The target was a type II toxin-antitoxin system RelE/ParE family toxin from Chloroflexota, possibly just one domain of it.

Target sequence: MSYRVWIDPSAIAETKATPGNMRQLLKRAMKALATDPRPSDSKELDWPPERFQPRRVKIRNWRIIYAVDDADRWVWVLAVRKRPPYDYGDLAQLLRRIG

Starting nanobody, numbered sequentially along the chain: QVQLQESGGGLVQAGGSLRLSCAASGSSLDNDFAGWYRQAPGKEREFVAGISSSGFTMYADSVKGRFTISRDNAKNTVYLQMNSLKPEDTAVYYCAVSELSDSTIIIGGFDEYQYWGQGTQVTVSS

Every structure and every verdict on binding that follows was computed, not measured.

## Round 1: F56W

The replacement F56W, in the binder's CDR2, left predicted binding about the same. Neither version had a reliable placement on the target, so the larger ring could not be judged by its contacts. The starting design remained the template.

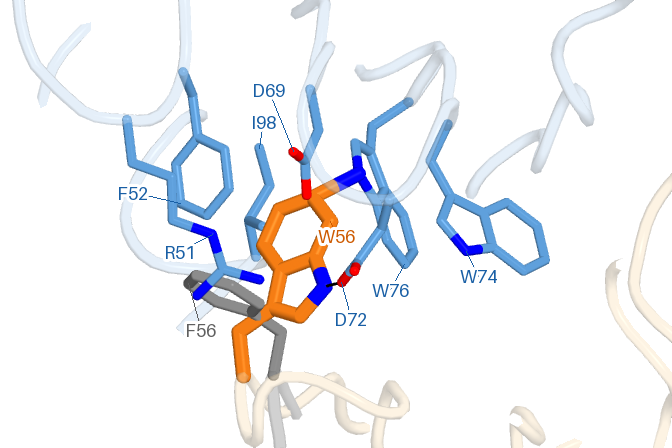
F56W near target R51, F52 and W76, with the old side chain gray, the new one orange and target residues blue. The close-ups each come from a single predicted structure, whose polar contacts are dashed; a bond that most other predictions lack is treated as absent in the text.

## Round 2: T104V

T104V, in CDR3, was roughly level by the score and was set aside. It traded a hydroxyl for a methyl, and the binder's position stayed uncertain.

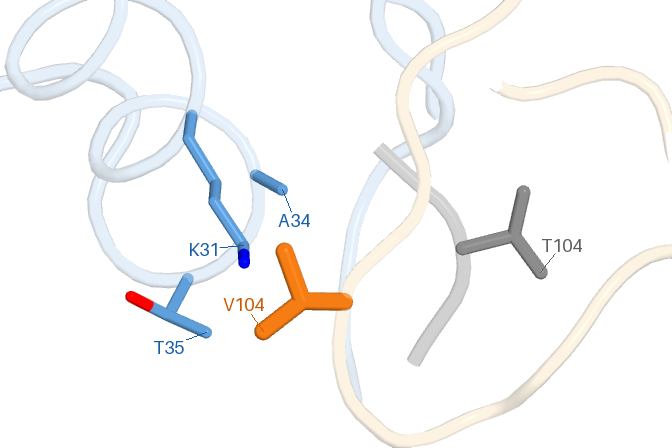
T104V near target K31, A34 and T35, with the old binder laid onto the new pose.

## Round 3: D102E

D102E, also in CDR3, was predicted to be harmless but no help. The acid grew by one carbon, still without a dependable pose, and the template stood.

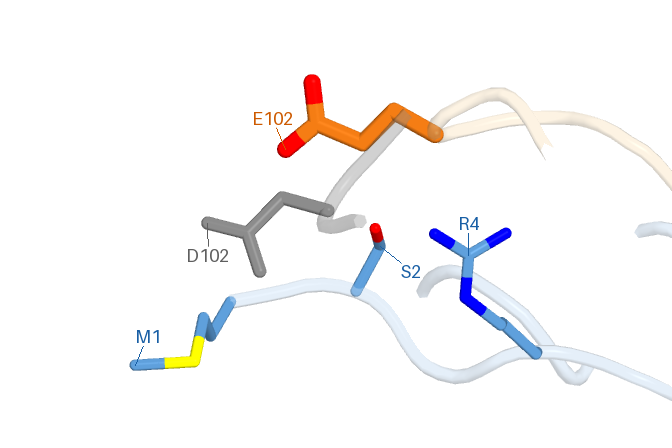
D102E near target M1, S2 and R4.

## Round 4: F110G

F110G, in CDR3, was predicted to strengthen binding greatly and became the template. A credible pose emerged, yet the glycine itself had no consistent contact with the target. Perhaps removing the ring, or freeing the backbone, let the preceding stretch of CDR3 lie along the target strand at V5 and I7.

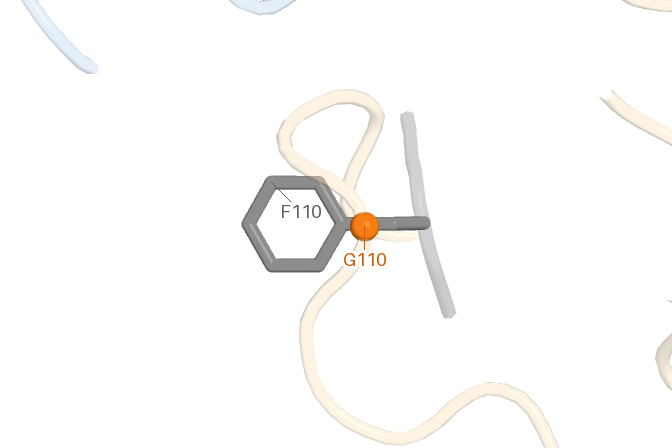
F110G, with no target residue close enough to draw.

## Round 5: S101T

Predicted binding hardly moved with S101T, in CDR3. The serine had only grazed target R4, whereas the threonine's backbone hydrogen-bonded to it. That bond brought no evident benefit, and serine stayed.

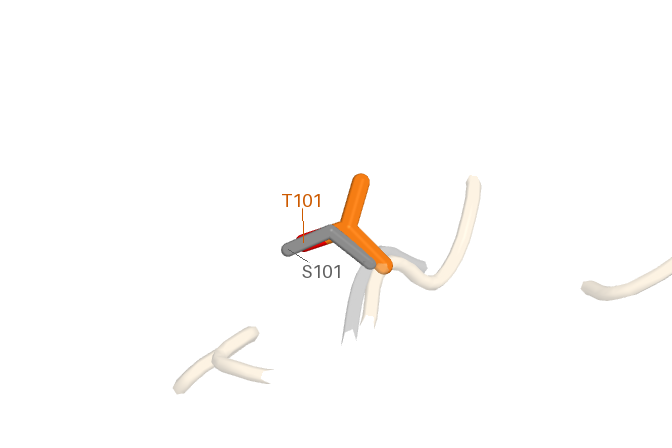
S101T, with no target residue within drawing distance.

## Round 6: Y59D

Y59D, in CDR2, was about even by the score and was not kept. Both residues bonded backbone to backbone with target R97, which suggested why such different side chains were interchangeable.

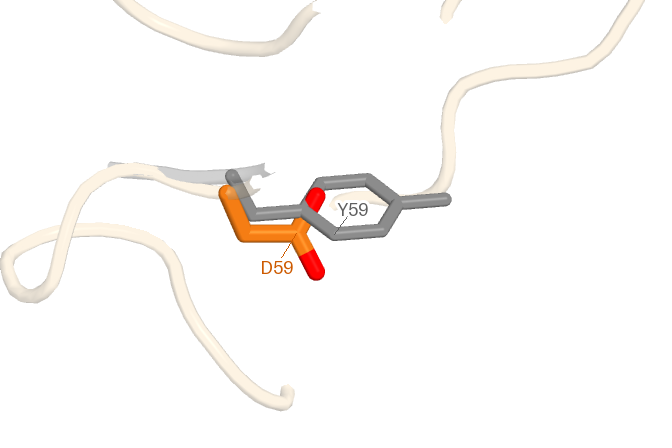
Y59D, with no target residue near enough to show.

## Round 7: G108I

G108I, in CDR3, was predicted to bind far worse. The glycine had made a backbone hydrogen bond with target I7; the isoleucine bonded to V5 instead and lay against W6 and W74. Binder T104 lost its bond to V5, and I105 its packing on V5 and I7. The loop had apparently slipped out of register.

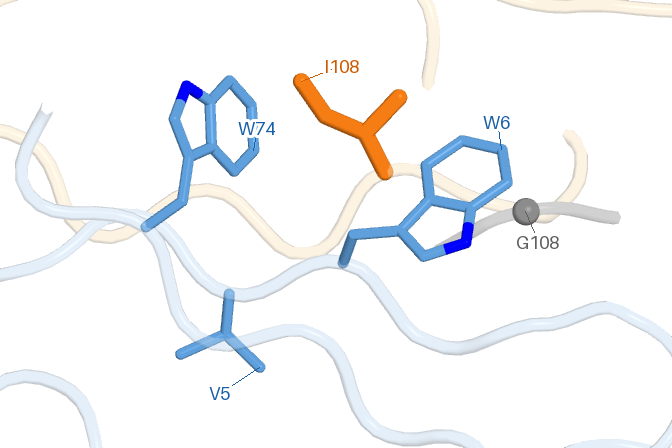
G108I near target V5, W6 and W74, with the old binder laid onto the new pose.

## Round 8: S52V, M58I, S103W, I106F

S52V and M58I in CDR2, with S103W and I106F in CDR3, were far inferior by the score. Binder V52 still met target W74, and I58 kept W6 and W76 but lost R97 and I98. Binder W103 found no lasting contact, while F106 gave up the backbone bonds to target V5 and I7. That broken pairing was a plausible cause, though no replacement was isolated.

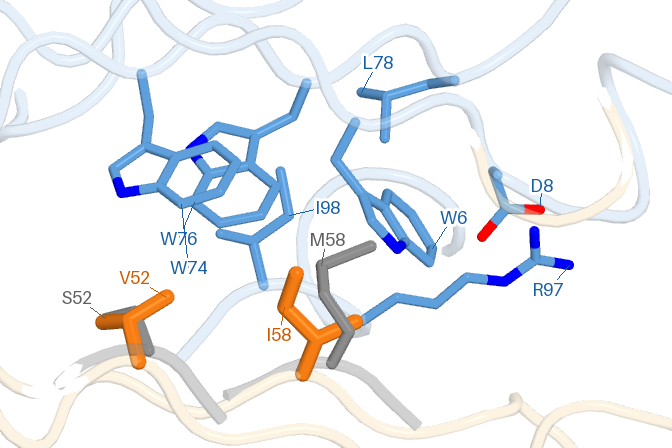
M58I and S52V near target W6, W74, W76, R97 and I98.

## Round 9: G108W

G108W was predicted to weaken binding severely. The glycine's bond to target I7 gave way to a model with no trustworthy pose at all. As with isoleucine, the added bulk seemed incompatible with the loop's fit.

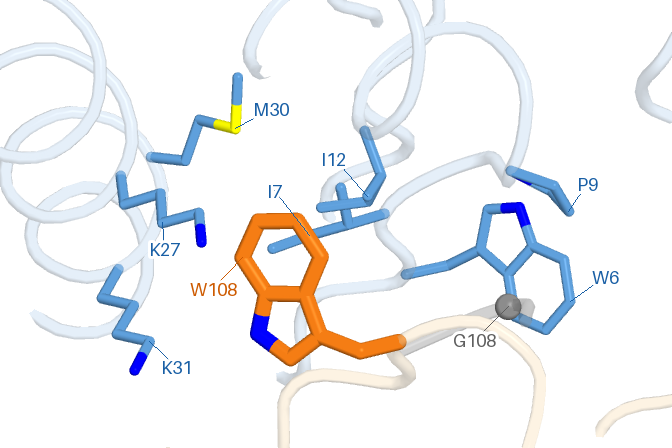
G108W near target I7, I12, K27 and M30, with the variant laid onto the earlier design's pose.

## Round 10: F56T

F56T was predicted to be helpful and entered the template. The phenylalanine had rested against target R51, F52 and W76. Threonine kept the packing on F52 and W76 and hydrogen-bonded to R51, while binder L100 gained contact with target R4. A side chain with both a methyl and a hydroxyl seemed to suit this partly aromatic, partly charged patch.

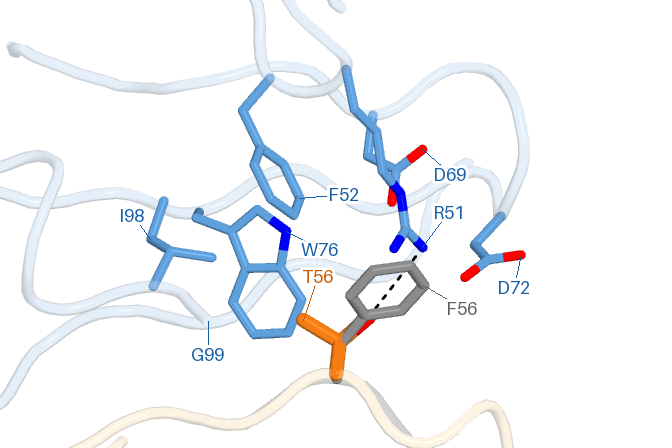
F56T near target R51, F52, D72 and W76.

## Round 11: T57E, L100I, I106Q, Y113L

Combining T57E in CDR2 with L100I, I106Q and Y113L in CDR3 gave far worse predicted binding. Binder E57 and Q106 preserved their backbone bonds, but I100 lost target W74, L113 no longer brushed W6, and binder F33 came off W76. Thinner packing on the tryptophans, or polar glutamine against W6 and W74, might have contributed; the effects could not be separated.

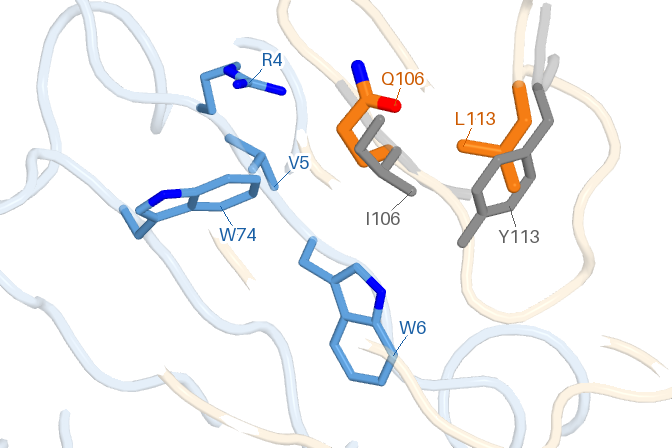
I106Q and Y113L near target R4, V5, W6 and W74.

## Round 12: F33L, S54D, Y59K, G109W

F33L in CDR1, S54D and Y59K in CDR2, and G109W in CDR3 were together predicted to be very harmful. The pose shifted. Binder W109 reached target I7, I12 and their neighbors, but L33 lost W74 and W76, and D54 bonded to W74 instead of D72. CDR2 also lost its bonds to target R51, R97 and G99, and binder D61 approached the like-charged target D8. The new packing apparently could not repay those losses.

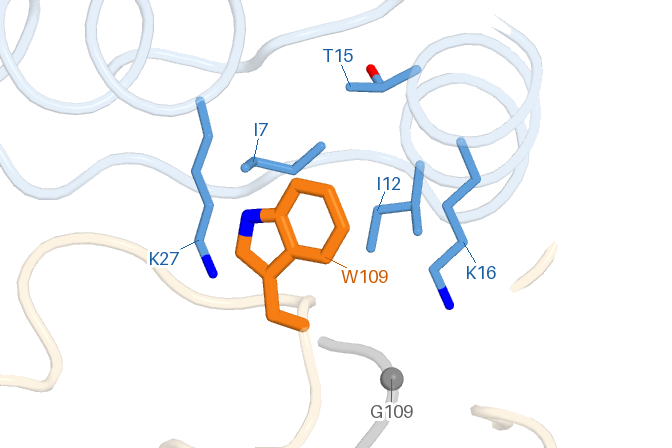
G109W near target I7, I12, T15, K16 and K27, with the old binder laid onto the new pose.

## Round 13: T57H, D102Y, I106V, G108L

The set T57H, D102Y, I106V and G108L was inferior by the score. Binder H57 kept its bond to target G99, and Y102 made no stable contact. Binder positions 104, 106 and 108 all lost their backbone bonds to the target strand, and I105 took over the bond to V5. This resembled the slip in round 7, making leucine at 108 a suspect, though an unproven one.

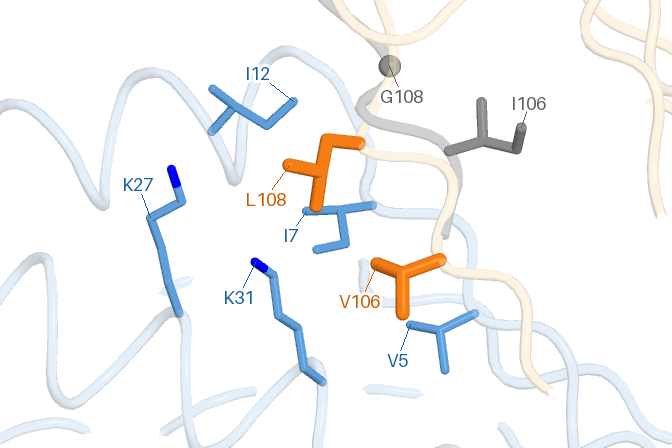
I106V and G108L near target V5, I7, I12 and K31, with the old binder laid onto the new pose.

## Round 14: G108S

G108S was predicted to weaken binding. Serine touched target I7 and I12 but lacked the glycine's backbone bond to I7, and binder I105 lost its packing on V5. Even a small side chain seemed to disturb the pairing, perhaps through crowding or reduced backbone freedom.

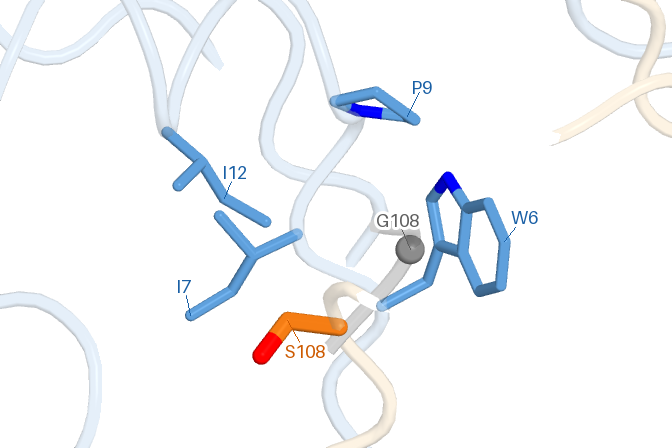
G108S near target W6, I7, P9 and I12.

## Round 15: S52L, T104D, I105D, I106Y

With S52L, T104D, I105D and I106Y, the design was predicted to bind much worse, and no reliable pose remained. Binder S52 had lain against target W74, T104 and I106 had paired with the strand, and I105 had covered V5, I7 and K31. Aspartates favor strands poorly and are costly to bury, a possible explanation that this combination could not confirm.

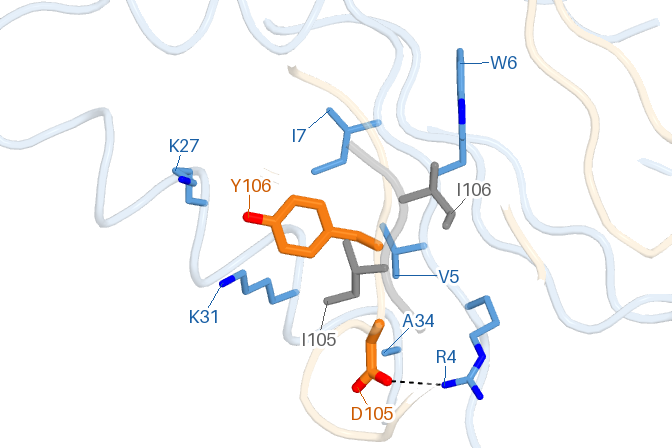
I106Y and I105D near target V5, W6, I7 and K31.

## Round 16: L29I, T104I, G108W, Y113F

L29I in CDR1, alongside T104I, G108W and Y113F, proved far inferior by the score. Binder I29 and F113 had no persistent target contact. W108 nestled against target I7, I12, K27 and M30 but lacked the bond to I7, and the bond to V5 passed from binder 104 and 106 to I105. Once more, replacing G108 coincided with disrupted pairing.

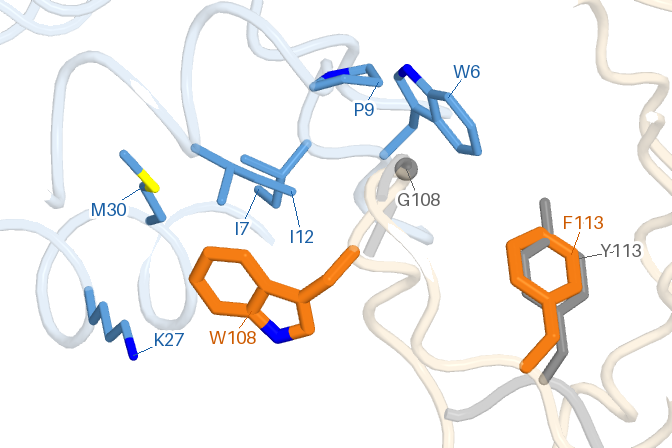
G108W and Y113F near target I7, I12, K27 and M30.

## Round 17: S54G, M58I, T104V, I106V

S54G, M58I, T104V and I106V were together predicted to bind better, and all were kept. Binder G54 lost serine's hydrogen bond to target D72, but S52 gained one. I58 held target W6, W76 and R97 while releasing I98, and binder Y59 added a bond to R97. V104 and V106 kept their backbone bonds and gained packing on target R4 and W74, respectively.

Valine's preference for strands may have helped, but no single replacement earned the credit. T104V had been neutral before there was a dependable pose, and M58I and I106V had appeared in inferior combinations.

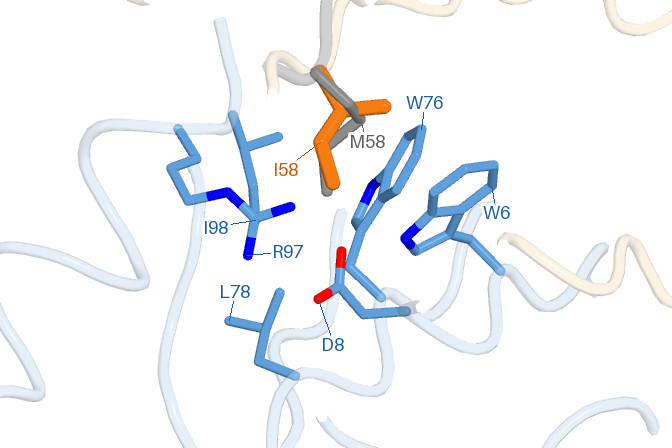
M58I near target W6, W76, R97 and I98.

## What the target wanted

The best design carried S54G, F56T, M58I, T104V, I106V and F110G. It was far superior to the start by the score, with a confidently predicted interface.

Final sequence: QVQLQESGGGLVQAGGSLRLSCAASGSSLDNDFAGWYRQAPGKEREFVAGISSGGTTIYADSVKGRFTISRDNAKNTVYLQMNSLKPEDTAVYYCAVSELSDSVIVIGGGDEYQYWGQGTQVTVSS

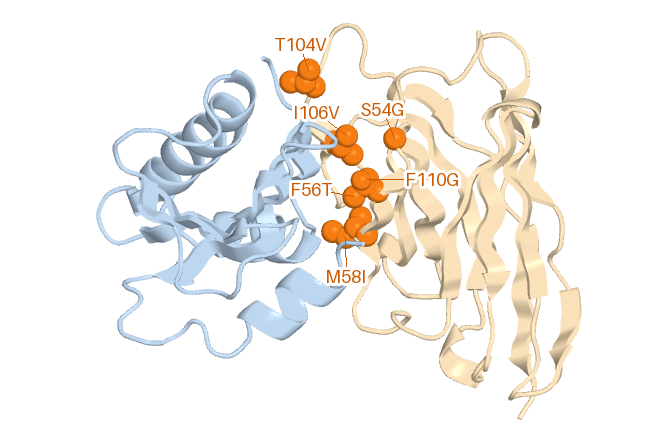
The whole final complex, with the target pale blue, the binder pale orange and side chains differing from the start as orange spheres.

Above all, the predictions favored a CDR3 paired in register with the target strand, through backbone bonds from binder 104, 106 and 108 to target V5 and I7. The best design had branched hydrophobic residues from 104 through 107, covering target R4, V5, W6, I7, I12 and K31. Glycine was preferred over every alternative tried at binder 108, and over phenylalanine at 110.

The favored pose also covered target W6, W74 and W76 with hydrophobic side chains from binder F33, F47, I58, L100 and V106. At the rim, it used the small hydroxyl residues S52 and T56 to bond with target D72 and, through T56, R51. Binder T57 and Y59 held target G99 and R97 through the backbone, and 59 tolerated aspartate.

The predictions argued against any of the tested side chains at binder 108 and, less conclusively, against aromatics at 106, acids at 104 and 105, or a smaller residue at 33. Extra packing did not pay when it came at the expense of the backbone pairing.